Q: The target is translation initiation factor IF-3 from unclassified Enterobacteriaceae, possibly just one domain of it.

Target sequence: MNNLKLSKVRLNNENGKLIGIFSLNEALLKSEELNLDLVEINSNTTPPICKLMNYGKFLYKKKRIIKKKNNKILQIKEIKFRPVTNNNDYIIKTKKIIKFLKNGNKTKITIKFKGRETIHKNLGENILERIKKNICDNLKIAIIESFSKKLENQQLLMILAPKNNSI

Starting nanobody, numbered sequentially along the chain: QVQLQESGGGLVQAGGSLRLSCAASGNDPDEDFMGWYRQAPGKEREFVAAILENKWTFYADSVKGRFTISRDNAKNTVYLQMNSLKPEDTAVYYCASDIEFYWGQGTQVTVSS

This is the structural model for those sequences.
């Protein structure tokens, strides 16, 4: 068993019909292709259940029925870095990560390597460690839900979950 | 572009109070992330407190309840009110902007027993 099986999601389309079981990366690609948001509906199942939807439109339509304190709909946001990232890009993207987390979104942080950049794996790891230190250790606004141990598909990944219902 | 000037450090007795100030220029106070860090001799620089867009404040566990970060956007100045000071708070205190990218020169705080 490898760790990719634990990253699978049950993906429903906009109408609630099951499309299939995909890796989280495949589900995010499908959401990008359809210009929809990937929303985790139920994290207590294995695999977790996610749905493709326009989340802003969903909230607008649901406004009159949402008086329940159900805060379990989590949009997964993605922020991408290159292994060689200048300081201004790092600052802008890290502020976005903080805002996503404070707004209740899980945030996927991806270090994308192109071609021979893979020789700089350590630079990508340093970015993830820097983000971990600032966001998880210093600010304490998130926990690490998933963290890549190896370079797969020329990427390193870290998924942060907000501490809104911290244990 | 961003310039930070700390002031307000000094010598104080244990249990006393100080207020540090960080005058900023070149930043956007509506979008910035300002913070305070400190470094004791022979130790690594450590996080103390931060404020994001006047909305969220963050504190290291060692200073919660004793220190308060605040800002005055009209003066473009960030403050650190330090109460109930202990000898362990002795350090050079640095103002930082934009997630440790811009730093001030530091101001010494010494807490005597």
């Amino acid at each position: 068993m490898n760790n990719l099986k634990l990253s699978k999601v049950r993906l429903n389309n906009e109408n609630g019909k099951l499309i299939g079981i995909f890796s989280l990366n495949e589900a995010l690609l499908k959401s990008e292709e359809l210009n929809l948001d990937l929303v985790e509906i139920n994290s207590n199942t294995t695999p977790p259940i996610c749905k493709l939807m326009n989340y802003g439109k969903f909230l607008y339509k649901k406004k009159r029925i949402i008086k329940k304190k159900n805060n379990k709909i989590l949009q997964i946001k993605e922020i991408k870095f290159r292994p060689v990232t200048n300081n201004n890009d790092y600052i802008i993207k890290t502020k976005k990560i903080i805002k996503f987390l404070k707004n209740g979104n899980k945030t996927k942080i991806t270090i994308k390597f192109k071609g021979r950049e893979t020789i700089h794996k350590n630079l990508g790891e340093n970015i993830l460690e820097r983000i971990k230190k600032n966001i998880c250790d210093n600010l304490k606004i998130a926990i690490i839900e998933s963290f890549s141990k190896k370079l797969e598909n020329q990427q390193l990944l870290m998924i942060l979950a907000p501490k809104n219902n911290s244990i | 572009q961003v310039q930070l000037q700390e002031s307000g450090g000094g010598l104080v007795q244990a249990g006393g109070s100080l207020r540090l100030s960080c005058a900023a220029s070149g930043n956007d106070p509506d979008e910035d992330f300002m913070g305070w860090y400190r470094q004791a001799p022979g130790k690594e620089r450590e996080f103390v407190a931060a404020i994001l867009e006047n909305k969220w404040t963050f504190y290291a566990d060692s200073v919660k309840g004793r220190f308060t970060i605040s800002r005055d956007n009209a003066k473009n100045t960030v403050y650190l009110q330090m109460n109930s000071l202990k000898p362990e708070d002795t350090a050079v205190y640095y103002c930082a902007s934009d997630i440790e990218f811009y730093w001030g020169q530091g101001t010494q705080v010494t807490v005597s027993s």

A: All structures and changes in binding here come from computation, not measurement.

Q: What does L52N/I99M do in the first round?

A: It comes out far behind the starting design in the prediction. Originally, binder Leu52 in CDR2 grazes target Ile98, while Ile99 in CDR3 rests against target Thr94 and Asn134. The variant cannot be placed reliably, so its contacts are unknown and the start remains the baseline.

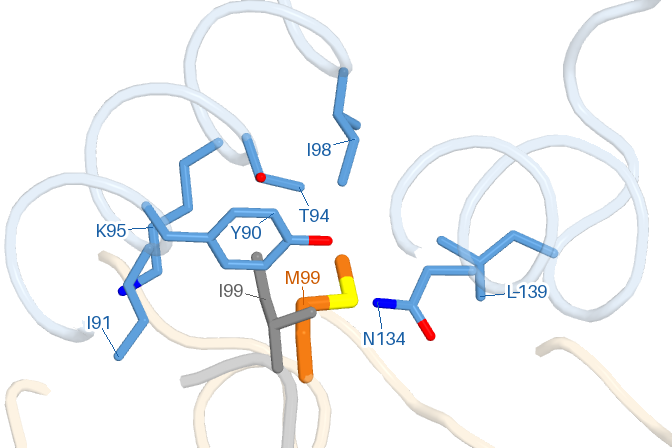
I99M near target Thr94 and Asn134, with the old side chain gray, the new one orange and target residues blue. Each close-up shows one of several predicted models, with close polar atoms joined by dashes; the text follows the consensus of the predictions, so the two can differ.

Q: What about L52N/F58L/D98G/F101Y?

A: The prediction puts it far behind, with no dependable pose. In the baseline, binder Phe58 covers target Leu139 and Ile141, Asp98 pairs with target Lys95, and Phe101 meets target Asn87 and Ile91. Shrinking one ring and removing a charge could both cost, but the replacements cannot be separated.

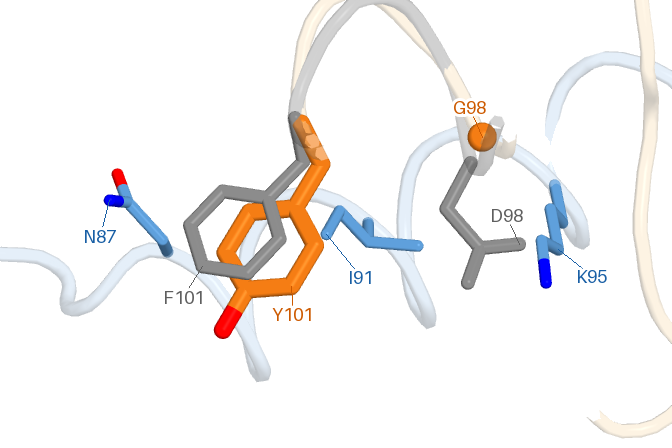
F101Y/D98G, overlaid on the earlier pose, with target Asn87, Ile91 and Lys95.

Q: How does D32E/E53W fare?

A: It also comes out far behind, its placement uncertain. Binder Asp32 only brushes target Lys95, but Glu53 forms a salt bridge with target Lys99. Bulky, neutral tryptophan cannot supply that pairing, which may contribute.

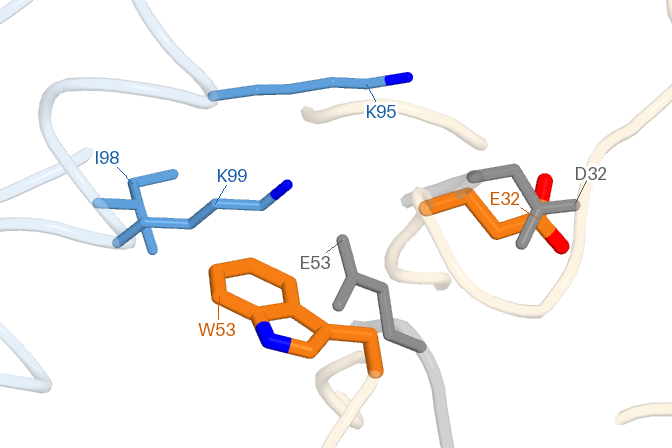
E53W/D32E beside target Lys95, Ile98 and Lys99.

Q: And F33E/L52T/D98N/I99T?

A: Far behind in the prediction, without a trustworthy structure. Baseline Phe33 lies against target Ile98 and Leu139, a greasy patch that probably suits glutamate poorly. Binder positions 52 and 99 also become more polar, and position 98 loses its charge, so the cause stays open.

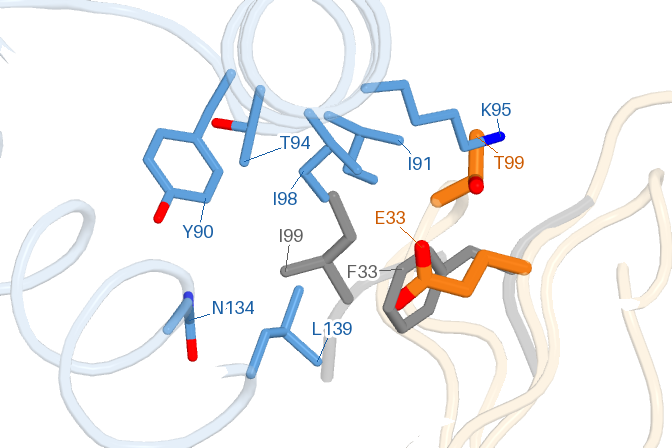
F33E/I99T, superimposed on the earlier pose, near target Thr94, Ile98 and Leu139.

Q: Where does E31R/I99V land?

A: It lands far behind, and its predicted position is unreliable. Binder Glu31 makes a backbone hydrogen bond to target Lys95 and a salt bridge to target Lys99. Arginine might be repelled by those lysines, while valine offers less bulk against target Thr94.

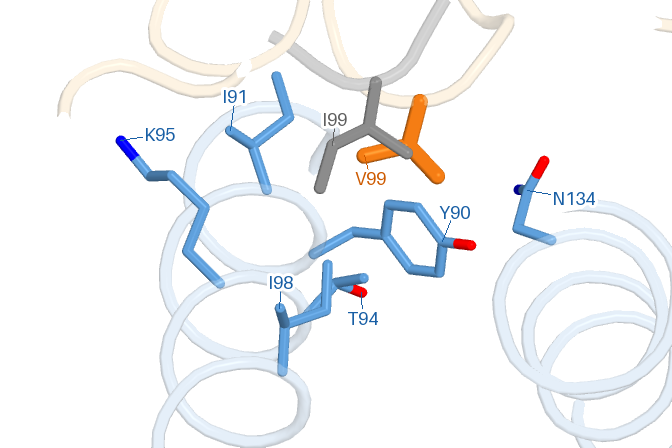
I99V with target Thr94, Ile98 and Asn134.

Q: What happens with D98S/F101W?

A: This pair comes out far behind, and no clear binding arrangement emerges. Serine lacks binder Asp98's charge for target Lys95, and tryptophan may crowd the spot where Phe101 meets target Asn87 and Ile91.

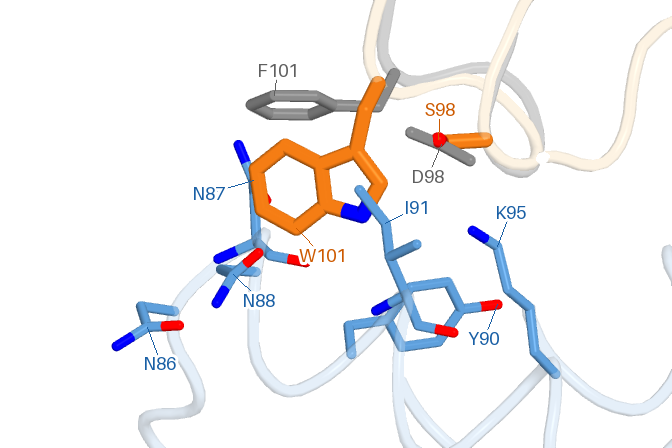
F101W/D98S, laid onto the earlier pose, beside target Asn87, Ile91 and Lys95.

Q: How about I99S/F101S?

A: The prediction leaves it far behind, again without a credible pose. Binder Ile99 and Phe101 lie against the target's helices, at Thr94 and Asn134 and at Asn87 and Ile91 respectively. Small, polar serines presumably cover too little of that surface.

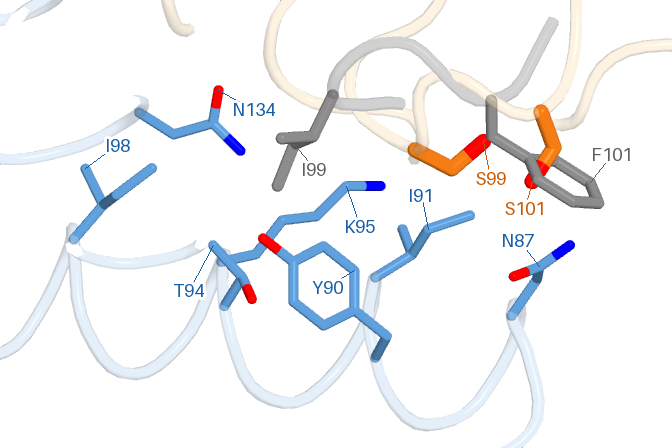
I99S/F101S, overlaid on the earlier pose, with target Asn87, Ile91, Thr94 and Asn134.

Q: What comes of N54D/I99L?

A: It comes out ahead in the prediction and becomes the baseline. Binder position 54 has no lasting contact before or after, and Leu99 touches target Thr94 and Asn134 just as isoleucine does, so the contacts don't explain the gain. Leucine's shape may fit better, or added negative charge may suit the lysine-rich target.

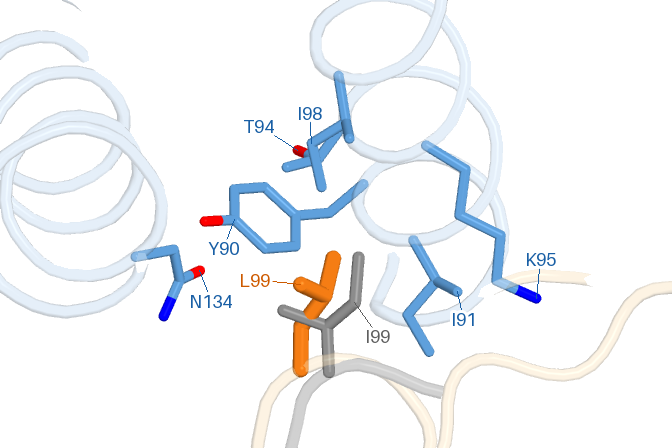
I99L beside target Thr94, Ile98 and Asn134.

Q: How does F58Y/F101V compare with that?

A: It comes out ahead, and both replacements carry forward. Binder Tyr58 keeps phenylalanine's packing on target Leu139 and Ile141, gives up target Ile98, and now hydrogen-bonds to target Lys102, as its hydroxyl allows. Val101 retains target Asn87, Tyr90 and Ile91 but no longer reaches Arg130.

Elsewhere, binder Leu99 gains packing on target Ile98 and a backbone hydrogen bond to target Asn134. Binder Leu52 picks up target Leu139, while it and Trp56 leave target Lys99. The smaller valine may let CDR3 settle closer, though neither replacement is tested alone.

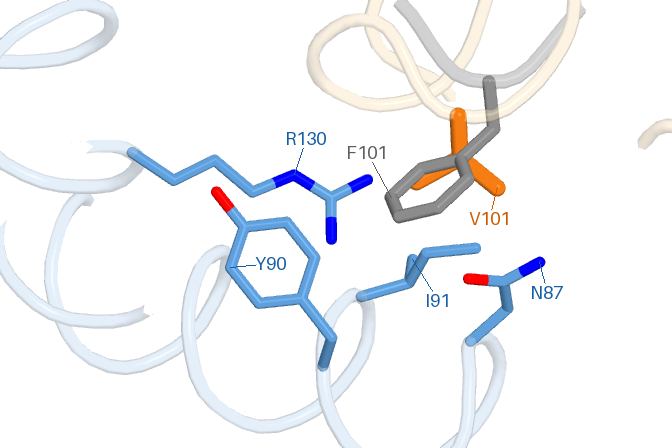
F101V among target Asn87, Tyr90, Ile91 and Arg130.

Q: What does K55L/D98N do?

A: It falls far behind in the prediction. Binder Leu55 touches target Ile41, where lysine has no steady partner. Asn98 stays on target Ile91 but loses aspartate's salt bridge to target Lys95, which binder Asp32 takes up. Binder Leu99 also loses its contacts with target Ile98 and Asn134, backbone hydrogen bond included, suggesting a less favorable seating of CDR3.

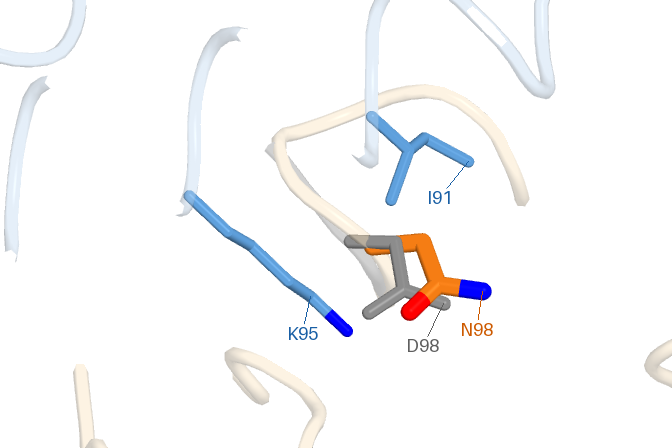
D98N near target Ile91 and Lys95, with the old binder laid onto the new pose.

Q: And D30K/F33I/W56D/D98N?

A: This set comes out ahead and is the new baseline. Binder Asp56 trades tryptophan's packing on target Lys102 for a salt bridge, and Asp54 now pairs with that lysine too. Ile33 keeps target Lys95 but drops target Ile98, while position 30 has no steady contact either way. Asn98 again keeps target Ile91 without the salt bridge, so that bridge appears dispensable.

Other contacts go too: binder Glu53 with target Lys99, Leu52 with target Leu139, and Leu99 with target Ile98. Charge pairing around Lys102 plausibly outweighs these losses.

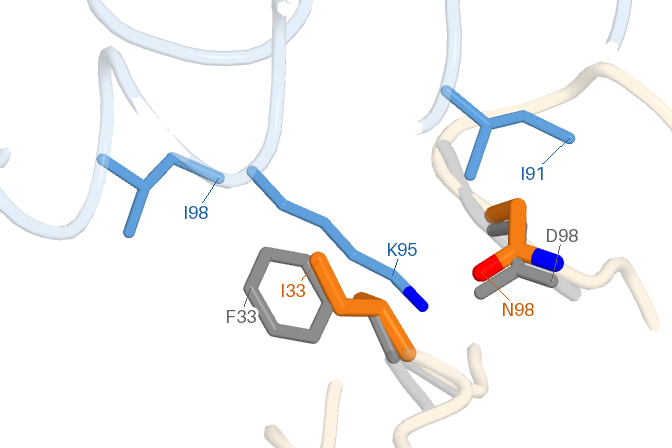
D98N/F33I with target Ile91, Lys95 and Ile98.

Q: Where does I33M/D56E/N98D/V101F end up?

A: Far behind the baseline in the prediction. Binder Met33 contacts target Leu139 instead of Lys95, Glu56 keeps the bridge to target Lys102, and Asp98 touches target Ile91 without regaining its salt bridge. Phe101 adds target Arg130, yet binder Leu99 loses its backbone hydrogen bond to target Asn134. The larger ring may hold CDR3 away, though the other replacements could matter.

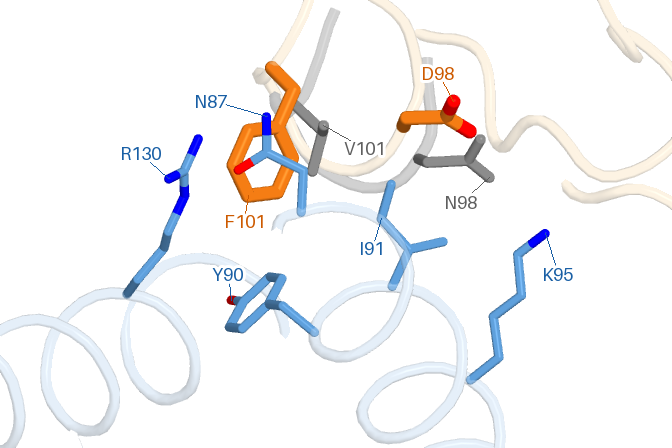
V101F/N98D near target Tyr90, Ile91, Lys95 and Arg130.

Q: What about L52Y/D56G/L99N/Y102E?

A: It comes out far behind, with no reliable model of the complex. Baseline Leu52 barely reaches target Ile98 and Lys102, so tyrosine's effect is unclear. Glycine removes binder Asp56's charge beside target Lys102. Polar side chains also replace Leu99, against target Thr94, and Tyr102, against target Ile91, probably weakening the packing.

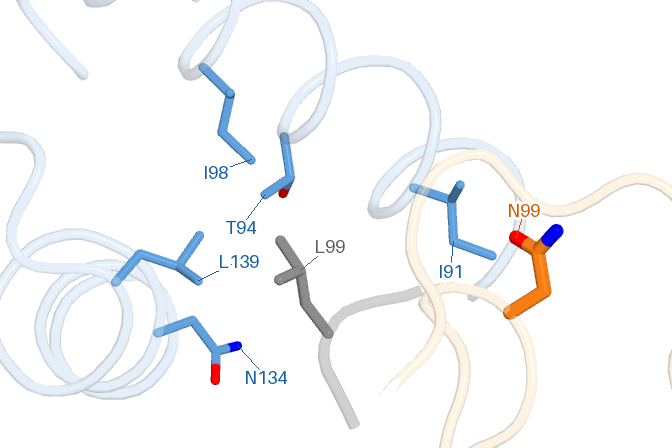
L99N, superimposed on the earlier pose, beside target Thr94, Ile98 and Asn134.

Q: How does E100M/V101A do?

A: The prediction places it behind. Binder Glu100 forms a salt bridge with target Lys133 and a hydrogen bond with target Asn138, whereas methionine merely leans on Lys133. Ala101 keeps target Ile91 but loses Asn87 and Tyr90. Binder Leu99 regains target Ile98, apparently too little to compensate.

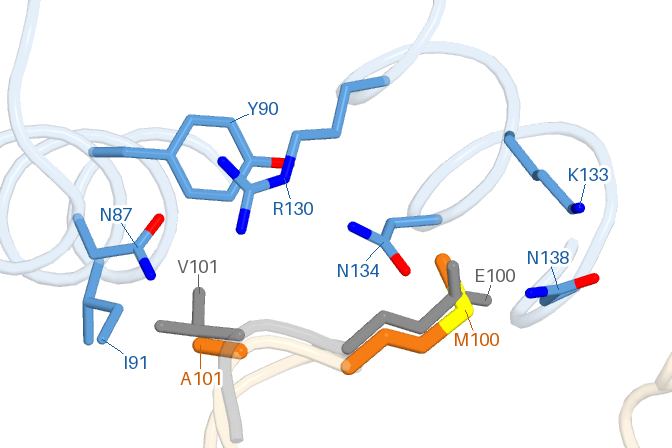
V101A/E100M with target Tyr90, Ile91, Lys133 and Asn138.

Q: And L99W/V101E?

A: It comes out behind. Binder Trp99 extends to target Tyr90, Ile98 and Leu139 and hydrogen-bonds to Thr94, but lacks leucine's backbone bond to target Asn134. Glu101 hydrogen-bonds to target Asn87 while abandoning Tyr90 and Ile91. The new contacts may not repay the lost backbone bond and a charge beside hydrophobic residues.

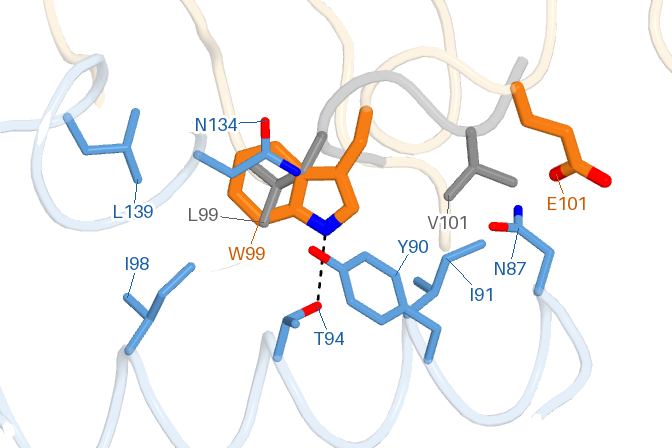
L99W/V101E among target Asn87, Tyr90, Ile91, Thr94 and Asn134.

Q: Which design is best overall?

A: The round 11 design, carrying D30K/F33I/N54D/W56D/F58Y/D98N/I99L/F101V. It comes out far ahead of the start in the prediction, with a confidently modelled interface.

Its sequence: QVQLQESGGGLVQAGGSLRLSCAASGNDPKEDIMGWYRQAPGKEREFVAAILEDKDTYYADSVKGRFTISRDNAKNTVYLQMNSLKPEDTAVYYCASNLEVYWGQGTQVTVSS

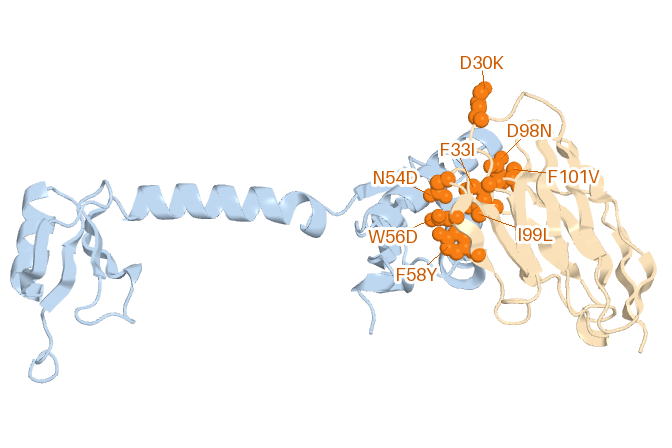
The final complex, target pale blue and binder pale orange, with side chains that differ from the start as orange spheres.

Q: What does this target want from a binder?

A: The predictions favor moderately sized hydrophobic side chains against its helices: binder Leu99 at target Thr94 and Asn134, and Val101 at target Tyr90 and Ile91, with binder Asn98 and Tyr102 also meeting Ile91. Aromatic binder residues Phe47 and Tyr58 cover target Leu139, with Tyr58 also hydrogen-bonding to target Lys102.

Around that core they favor acids facing the target's lysines: binder Asp54 and Asp56 for Lys102, Asp32 for Lys95, Glu100 for Lys133 and Asp61 for Lys140.

They disfavor designs with tiny, polar or very bulky side chains at binder positions 99 and 101, and those that lose the backbone hydrogen bond to target Asn134. Since replacements always come in groups, each single preference remains an inference.